# Mutations in a minibinder against NifZ

The target was protein NifZ from Klebsiella oxytoca.

Target sequence: MRPKFTFSEEVRVVRAIRNDGTVAGFAPGALLVRRGSTGFVRDWGVFLQDQIIYQIHFPETDRIIGCREQELIPITQPWLAGNLQYRDSVTCQMALAVNGDVVVSAGQRGRVEATDRGELGDSYTVDFSGRWFRVPVQAIALIEEREE

Starting binder sequence: MKEVTINKLEIREAPGEMLVEVEFTVKDEQGVESEWSATAMVKFKGGRATAFLFVFLPGNVPSLAEFEVDPDASAEGIAEEVLAKMREVVNN

Backbone model:
């Protein structure tokens, strides 16, 4: 099995990494790595179900955290801060109206139910309390979840 | 009746999508002018074209609209459909 990333390669984490209970010194569910953080490959191994787990050194925190291959991109791959993913929790940054009626309040929480990516920009379908609206990215901001 | 003056209209095209960006002035019935903007992302899928319009005036609640446009029209024709809907939104 050949790893996608090599020793000392700089990579970016595309989702938050939380302690599944196996990292000593942290509570289960504690945030270990912020989404978008960068680090350097130090080692890798094959684990259960033939998954490749990379040991990534994050200089900012001086921690080595195991990351799955699917959680990483090469540093040379473009990454836009604020790129939202399916199931991300968001707040609406402004009130939004349809046909003159306010349908979403400023600060209202929602969950991303679909992403629509394109060369001309991204948009997101967001579930605001059971009602789905397609909104531009500037209308919403990511909420970083601590625990479920 | 509110008067709408288009100050800038940009149309950008890419595979399966079109973006319309508008800057415009609205003059209300008292003659008070305000500067507005709108964007519409048009998605072409399954022989249909759907426009997602966002109409914005700073300090006011932005409006959303979703509507079908003619998938076989020129980019300019689709932009005119977007502008017509935008004028409806402004006057509501």
């Amino acid at each position: 099995m050949r790893p996608k990333f090599t020793f000392s390669e700089e990579v970016r984490v595309v989702r938050a990494i939380r302690n599944d209970g196996t990292v000593a010194g942290f509570a289960p569910g504690a945030l270990l790595v912020r989404r978008g953080s960068t680090g350097f490959v130090r080692d890798w191994g094959v684990f259960l179900q033939d998954q490749i787990i990379y040991q990534i050194h994050f200089p900012e925190t001086d921690r080595i955290i195991g990351c799955r291959e699917q959680e990483l991109i090469p540093i040379t791959q473009p990454w836009l801060a604020g790129n939202l993913q399916y199931r991300d929790s968001v707040t609406c940054q402004m009130a939004l109206a349809v046909n003159g009626d306010v349908v979403v309040s400023a600060g209202q929480r929602g969950r991303v139910e679909a992403t629509d990516r394109g060369e001309l920009g991204d948009s997101y379908t967001v579930d605001f309390s059971g009602r789905w609206f397609r909104v531009p990215v500037q209308a919403i901001a990511l909420i970083e979840e601590r625990e479920e | 009746m509110k008067e709408v003056t288009i100050n800038k209209l940009e149309i950008r095209e890419a595979p399966g999508e079109m973006l319309v960006e508008v800057e415009f002035t609205v003059k209300d019935e008292q003659g008070v002018e305000s500067e507005w903007s709108a964007t519409a992302m048009v998605k072409f899928k399954g022989g249909r074209a759907t426009a997602f319009l966002f109409v914005f005036l700073p300090g006011n609640v932005p409006s959303l609209a979703e509507f079908e446009v003619d998938p076989d029209a020129s980019a300019e024709g689709i932009a005119e459909e977007v502008l017509a809907k935008m004028r409806e939104v402004v006057n509501n």

All structures and outcomes described here were computed from models of the binding interface, not measured.

1. The first mutant carried A14K, L19S and F52E. In the starting binder, Ala14 touched target Glu119 and Leu120, Leu19 touched Leu120, and Phe52 lay against target Arg134. The set was predicted to be strongly deleterious and was dropped. The binder could not be placed reliably, perhaps because polar side chains had replaced nonpolar packing at separate sites.

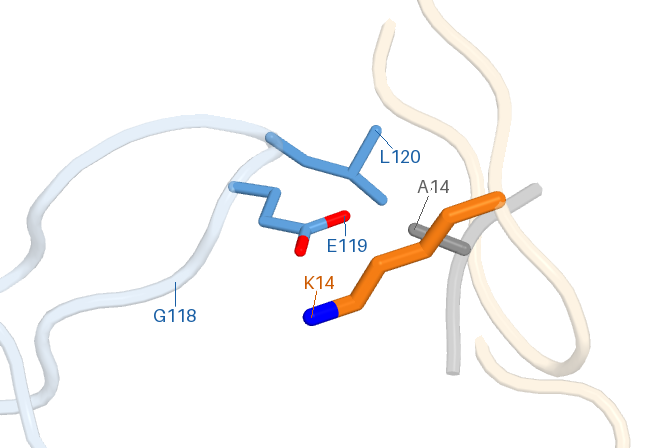
A14K beside target Gly118, Glu119 and Leu120, with the old side chain gray, the new one orange and target residues blue. Only one of the repeated predictions is pictured each time, with dashes for its possible hydrogen bonds; the discussion ignores those that don't recur across predictions.

2. V22I, M41E and E81Q came next. Only Met41 had made steady contact, with target Leu120 and Gly121. The mutant was predicted to be neutral, leaving the baseline unchanged. Glu41 formed a salt bridge with target Arg134 and a hydrogen bond to Ser123, but repulsion from nearby target Asp116 may have offset them.

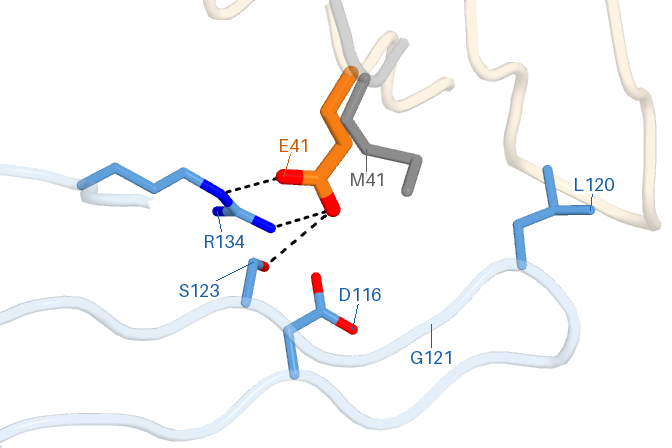
M41E with target Asp116, Leu120, Gly121, Ser123 and Arg134.

3. N92Q lengthened the binder's last residue, which had no lasting contact with the target. It was predicted to be neutral and was not kept. Gln92 reached target Asn99 and hydrogen-bonded to the Gly100 backbone, but contacts from a presumably mobile chain end may be worth little.

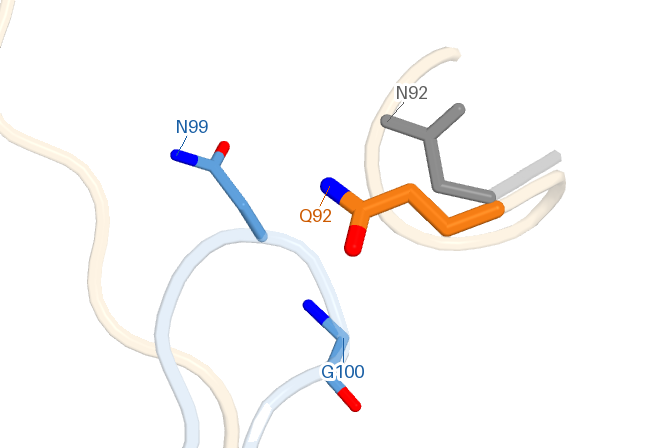
N92Q with target Asn99 and Gly100.

4. This mutant combined R12V, E17I, M41T and S63I. Binder Arg12, Glu17 and Met41 had surrounded target Leu120, with Glu17 hydrogen-bonding to that loop's backbone, while Ser63 grazed target Ala97. Predicted to be strongly deleterious, the set was discarded. No dependable binding mode emerged, possibly because the β-branched replacements could not enclose the loop as the longer side chains had.

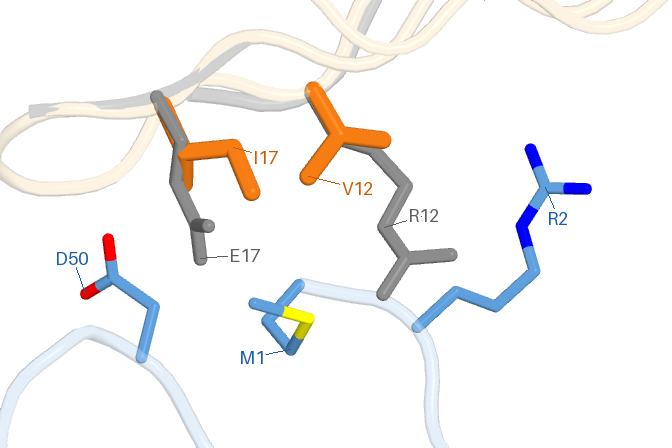
E17I and R12V, with the old binder overlaid on the new pose, near target Met1, Arg2 and Asp50.

5. R12W, A14I and L64F were made together. Binder Arg12 and Ala14 had touched target Leu120, and Leu64 had rested against target Leu96 and Phe133. The effect was predicted to be strongly deleterious, so the baseline stood. The binder's placement became uncertain. Added bulk may have crowded either patch, but no single mutation could be blamed.

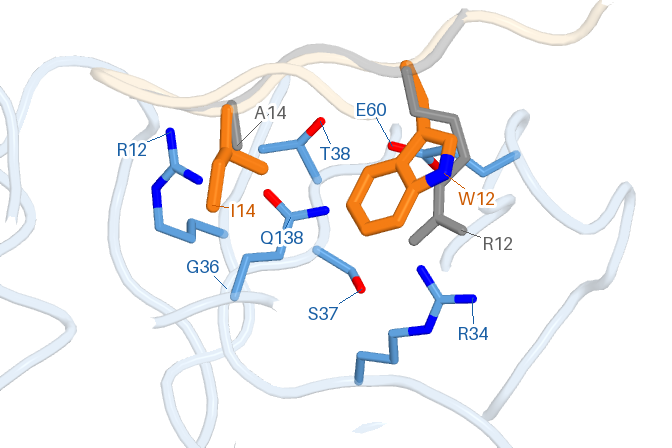
A14I and R12W, with the old binder overlaid on the new pose, near target residues including Arg34, Ser37 and Glu60.

6. The next mutations were E17S, M41Y and P62V. Binder Glu17 and Met41 had held the target's Leu120 loop, while Pro62, in the binder's fifth strand, touched target Met94 and paired with the Ala97 backbone. The mutant was predicted to be strongly beneficial and became the baseline. Val62 added packing against target Leu96 and a backbone hydrogen bond with Ala95. Nearby, binder Phe54 gained target Arg134 and Val135, and binder Phe56 gained Met94, whereas Ser17 and Tyr41 touched less than their predecessors. Proline lacks a backbone NH, so replacing it probably extended the strand pairing, although this mutant did not isolate that change.

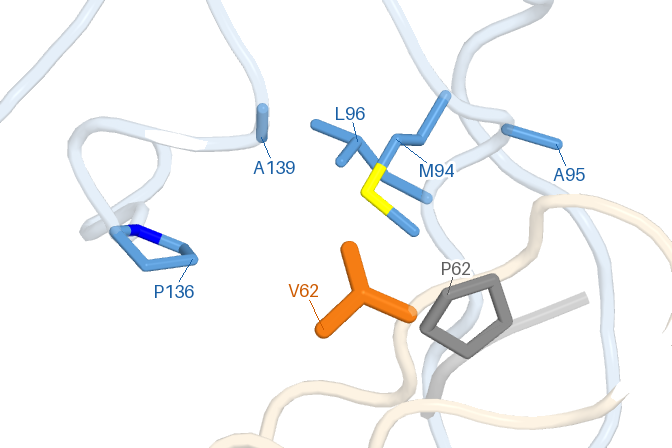
P62V with target Met94, Ala95, Leu96, Pro136 and Ala139.

7. E13Y, A14H, F54I and L64D followed. Binder Glu13 and Ala14 had bordered target Leu120, Phe54 had covered target Arg134 through Pro136, and Leu64 had met target Leu96 and Phe133. The combination was predicted to be strongly deleterious and was set aside. The model gave no trustworthy complex. One plausible cause was the cost of burying a charged aspartate on a hydrophobic patch.

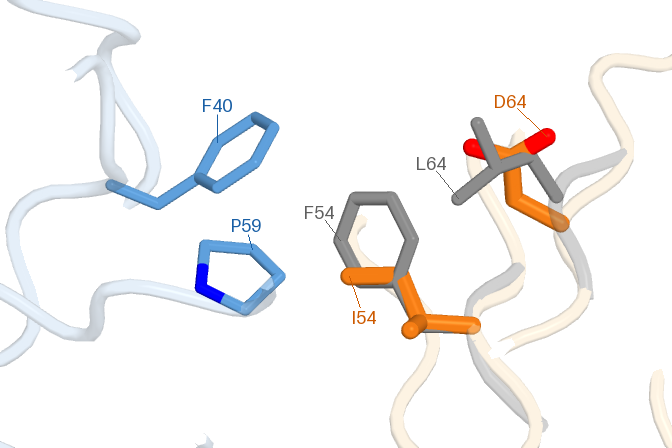
L64D and F54I, with the old binder overlaid on the new pose, near target Phe40 and Pro59.

8. This mutant carried E13I, F54M and S63I. Binder Phe54 had spanned target Arg134, Val135 and Pro136, while the other two residues made only glancing contact. It was predicted to be strongly deleterious, and the baseline was retained. Met54 reached only Pro136, and neither isoleucine added packing. Loss of the broad aromatic face was the likeliest explanation.

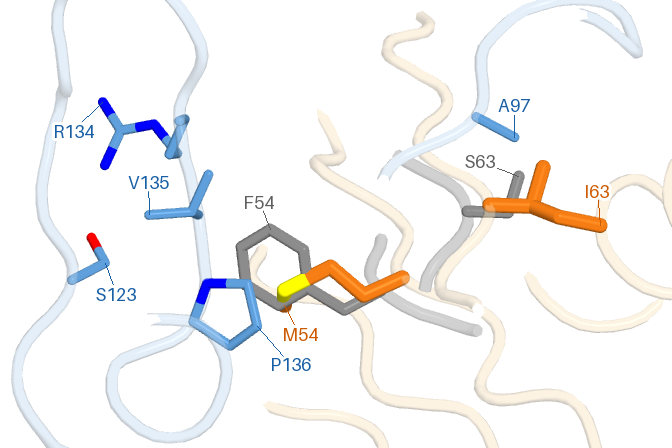
F54M and S63I with target Ala97, Ser123, Arg134, Val135 and Pro136.

9. V62L enlarged a side chain that lay against target Met94 and Leu96. It was predicted to be slightly beneficial and was carried forward. Leu62 preserved the backbone pairing and also reached target Pro136, which binder Phe56 stopped touching. The longer side chain may have filled this hydrophobic site a little better.

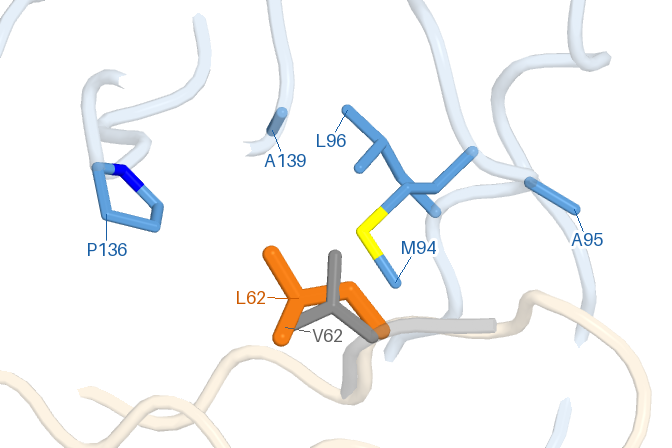
V62L with target Met94, Ala95, Leu96, Pro136 and Ala139.

10. S17E and Y41M restored starting residues, alongside N91Q and N92Q. Binder Ser17 had skimmed target Leu120, Tyr41 had touched target Gly121, Asn92 had hydrogen-bonded to the target's Asn99 backbone, and Asn91 had no stable partner. Predicted to be slightly beneficial, all four entered the baseline. Glu17 lay along target Gly118 through Leu120 and hydrogen-bonded to the Glu119 backbone. Met41 met target Gly121 and Asp122, and Gln92 reached target Asn99 and Gly100. A fuller grip on the Leu120 loop may explain the small gain.

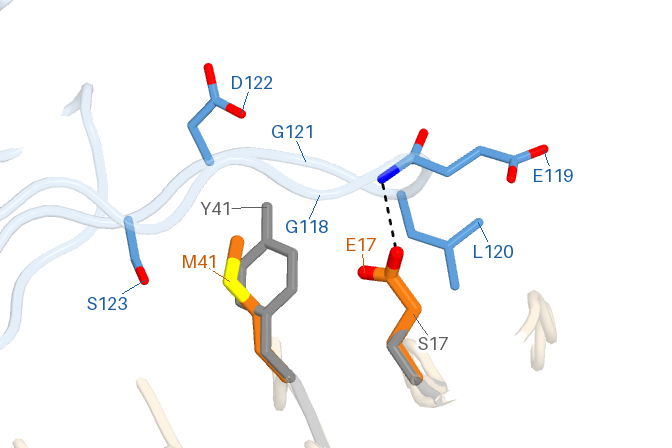
S17E and Y41M with target Gly118 through Ser123.

11. M18L altered a second-strand residue that only brushed target Leu120. The mutation was predicted to be neutral and was not adopted. Leu18 remained just as peripheral, which probably explained the indifference.

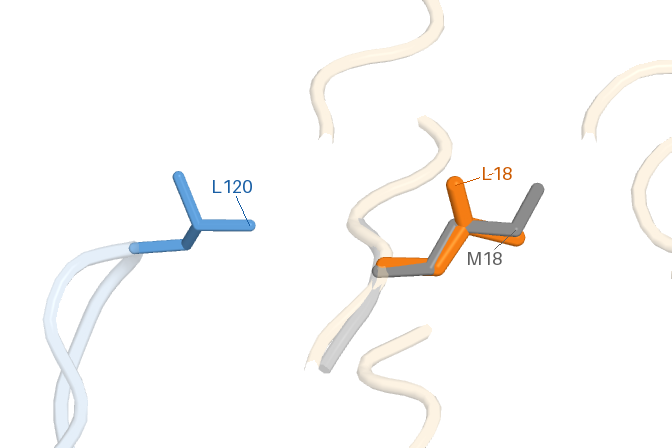
M18L with target Leu120.

12. L62V shortened the side chain touching target Met94, Leu96 and Pro136. This reversal was predicted to be neutral, and leucine stayed. Val62 kept the backbone pairing, and binder Phe56 took over the contact with Pro136. Leucine's earlier advantage therefore appeared marginal or dependent on the surrounding sequence.

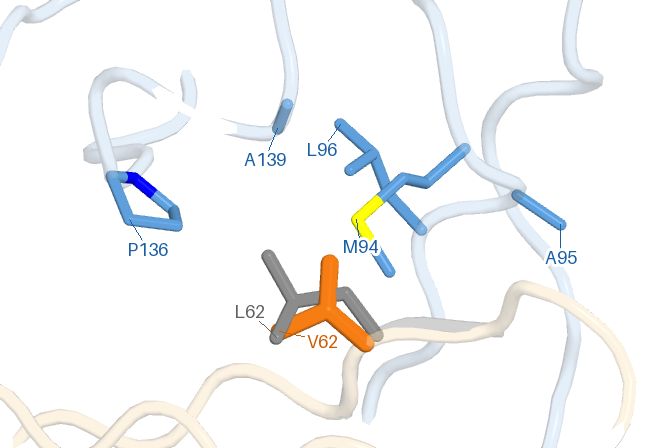
L62V with target Met94, Ala95, Leu96, Pro136 and Ala139.

13. N60D put a charge on a binder loop residue that touched target Met94 and hydrogen-bonded to the backbones of Gln93 and Ala95. The change was predicted to be neutral and was left out. Asp60 kept only its backbone bond with Ala95, suggesting that the other contacts contributed little.

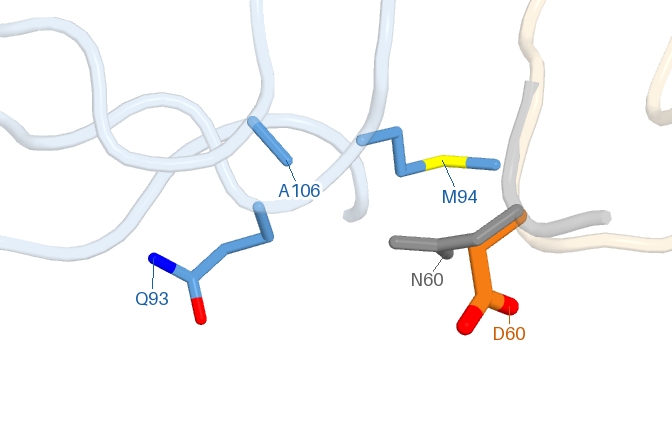
N60D with target Gln93, Met94 and Ala106.

14. P15E, G16N, M18I and V89I were combined. Binder Pro15 and Met18 had lightly touched target Glu119 and Leu120, respectively, and the others had no persistent contact. The result was predicted to be neutral, so the baseline held. None of the new residues engaged the target more closely, consistent with positions at or beyond the rim.

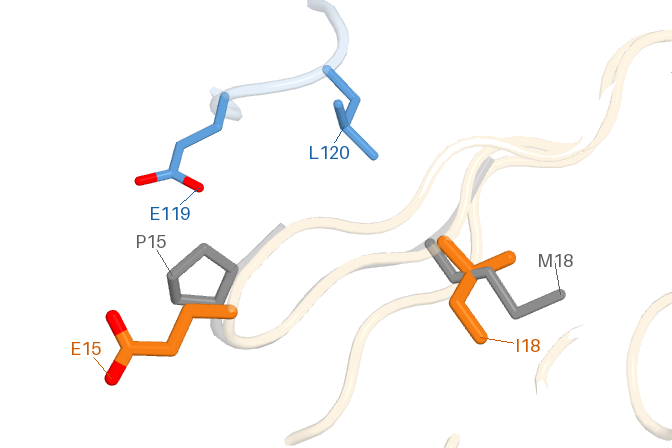
P15E and M18I with target Glu119 and Leu120.

15. This mutant contained A14N, S63W and Q92K. Binder Ala14 had touched target Glu119 and Leu120, Ser63 had grazed target Ala97, and Gln92 had contacted target Asn99 and Gly100. It was predicted to be neutral and was not kept. Asn14 still met Leu120, while Trp63 picked up Asn99 and Gly100 as Lys92 let go. Gains and losses may have balanced.

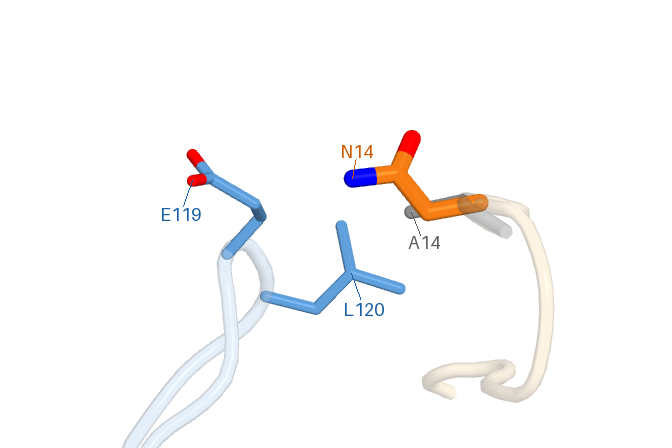
A14N with target Glu119 and Leu120.

16. M41I, K43H and L64F were introduced together. Binder Met41 had touched target Gly121 and Asp122, Lys43 had formed a salt bridge with target Asp116, and Leu64 had nestled among target Leu96, Phe133 and Val135. The set was predicted to be strongly deleterious and was dropped. Ile41 nearly lost contact, and His43 exchanged the salt bridge for a hydrogen bond and packing. Phe64 kept its backbone bond but lay against target Arg134 instead of the hydrophobic patch, suggesting that the ring fitted poorly. Any of the three could have contributed.

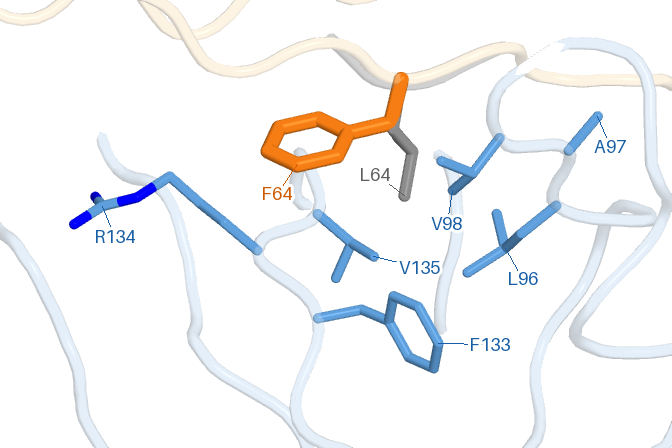
L64F with target Leu96, Ala97, Val98, Phe133, Arg134 and Val135.

17. E17K, L19V, F56V and V61L were made together. Binder Glu17 and Leu19 had contacted the target's Leu120 loop, Phe56 had touched target Met94 and Gln138, and Val61 had rested on target Ala95. The mutant was predicted to be neutral and was not adopted. Lys17 formed a salt bridge with target Asp116 and a hydrogen bond to the Arg117 backbone, perhaps compensating for the lost Glu17 contacts and the reduced packing of Val56. Val19 and Leu61 kept the same partners as before.

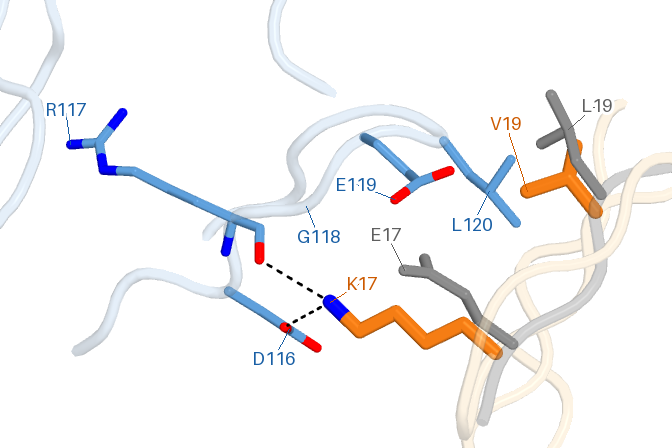
E17K and L19V with target Asp116 through Leu120.

The best design overall was mutant 10. Its net changes from the start, P62L, N91Q and N92Q, were together predicted to be strongly beneficial, and its interface was modelled with confidence.

Final binder sequence: MKEVTINKLEIREAPGEMLVEVEFTVKDEQGVESEWSATAMVKFKGGRATAFLFVFLPGNVLSLAEFEVDPDASAEGIAEEVLAKMREVVQQ

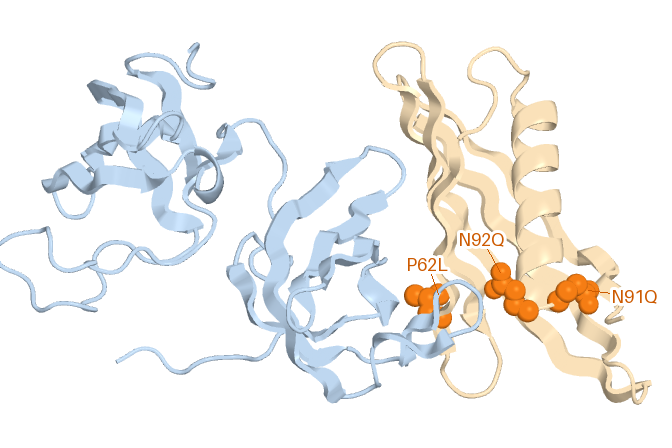
The final complex, with the target pale blue, the binder pale orange and side chains that differ from the start as orange spheres.

The predictions favored a binder whose fifth strand paired with the backbone of target Ala95 and Ala97, with leucine or valine rather than proline at binder position 62. That replacement was never made alone, but it was the likeliest source of the large gain, since N92Q alone was neutral and residue 91 made no steady contact. Beside this pairing, the models favored binder Leu64 against target Leu96, Phe133 and Val135, and aromatic Phe54 over target Val135 and Pro136. Every mutant that replaced either was strongly deleterious, although each also carried other mutations.

At the target's Leu120 loop, the favored arrangement used binder Arg12, Ala14, Glu17, Leu19 and Met41, flanked by Lys43 pairing with target Asp116 and Phe52 against target Arg134. This region tolerated binder Asn14, Lys17, Val19 or Glu41 in the combinations tried. The predictions argued against sets that put a large residue at 14, a β-branched residue at 41, or a charge or ring at 64. Changes at peripheral binder positions such as 15, 18 and 92 offered little predicted benefit.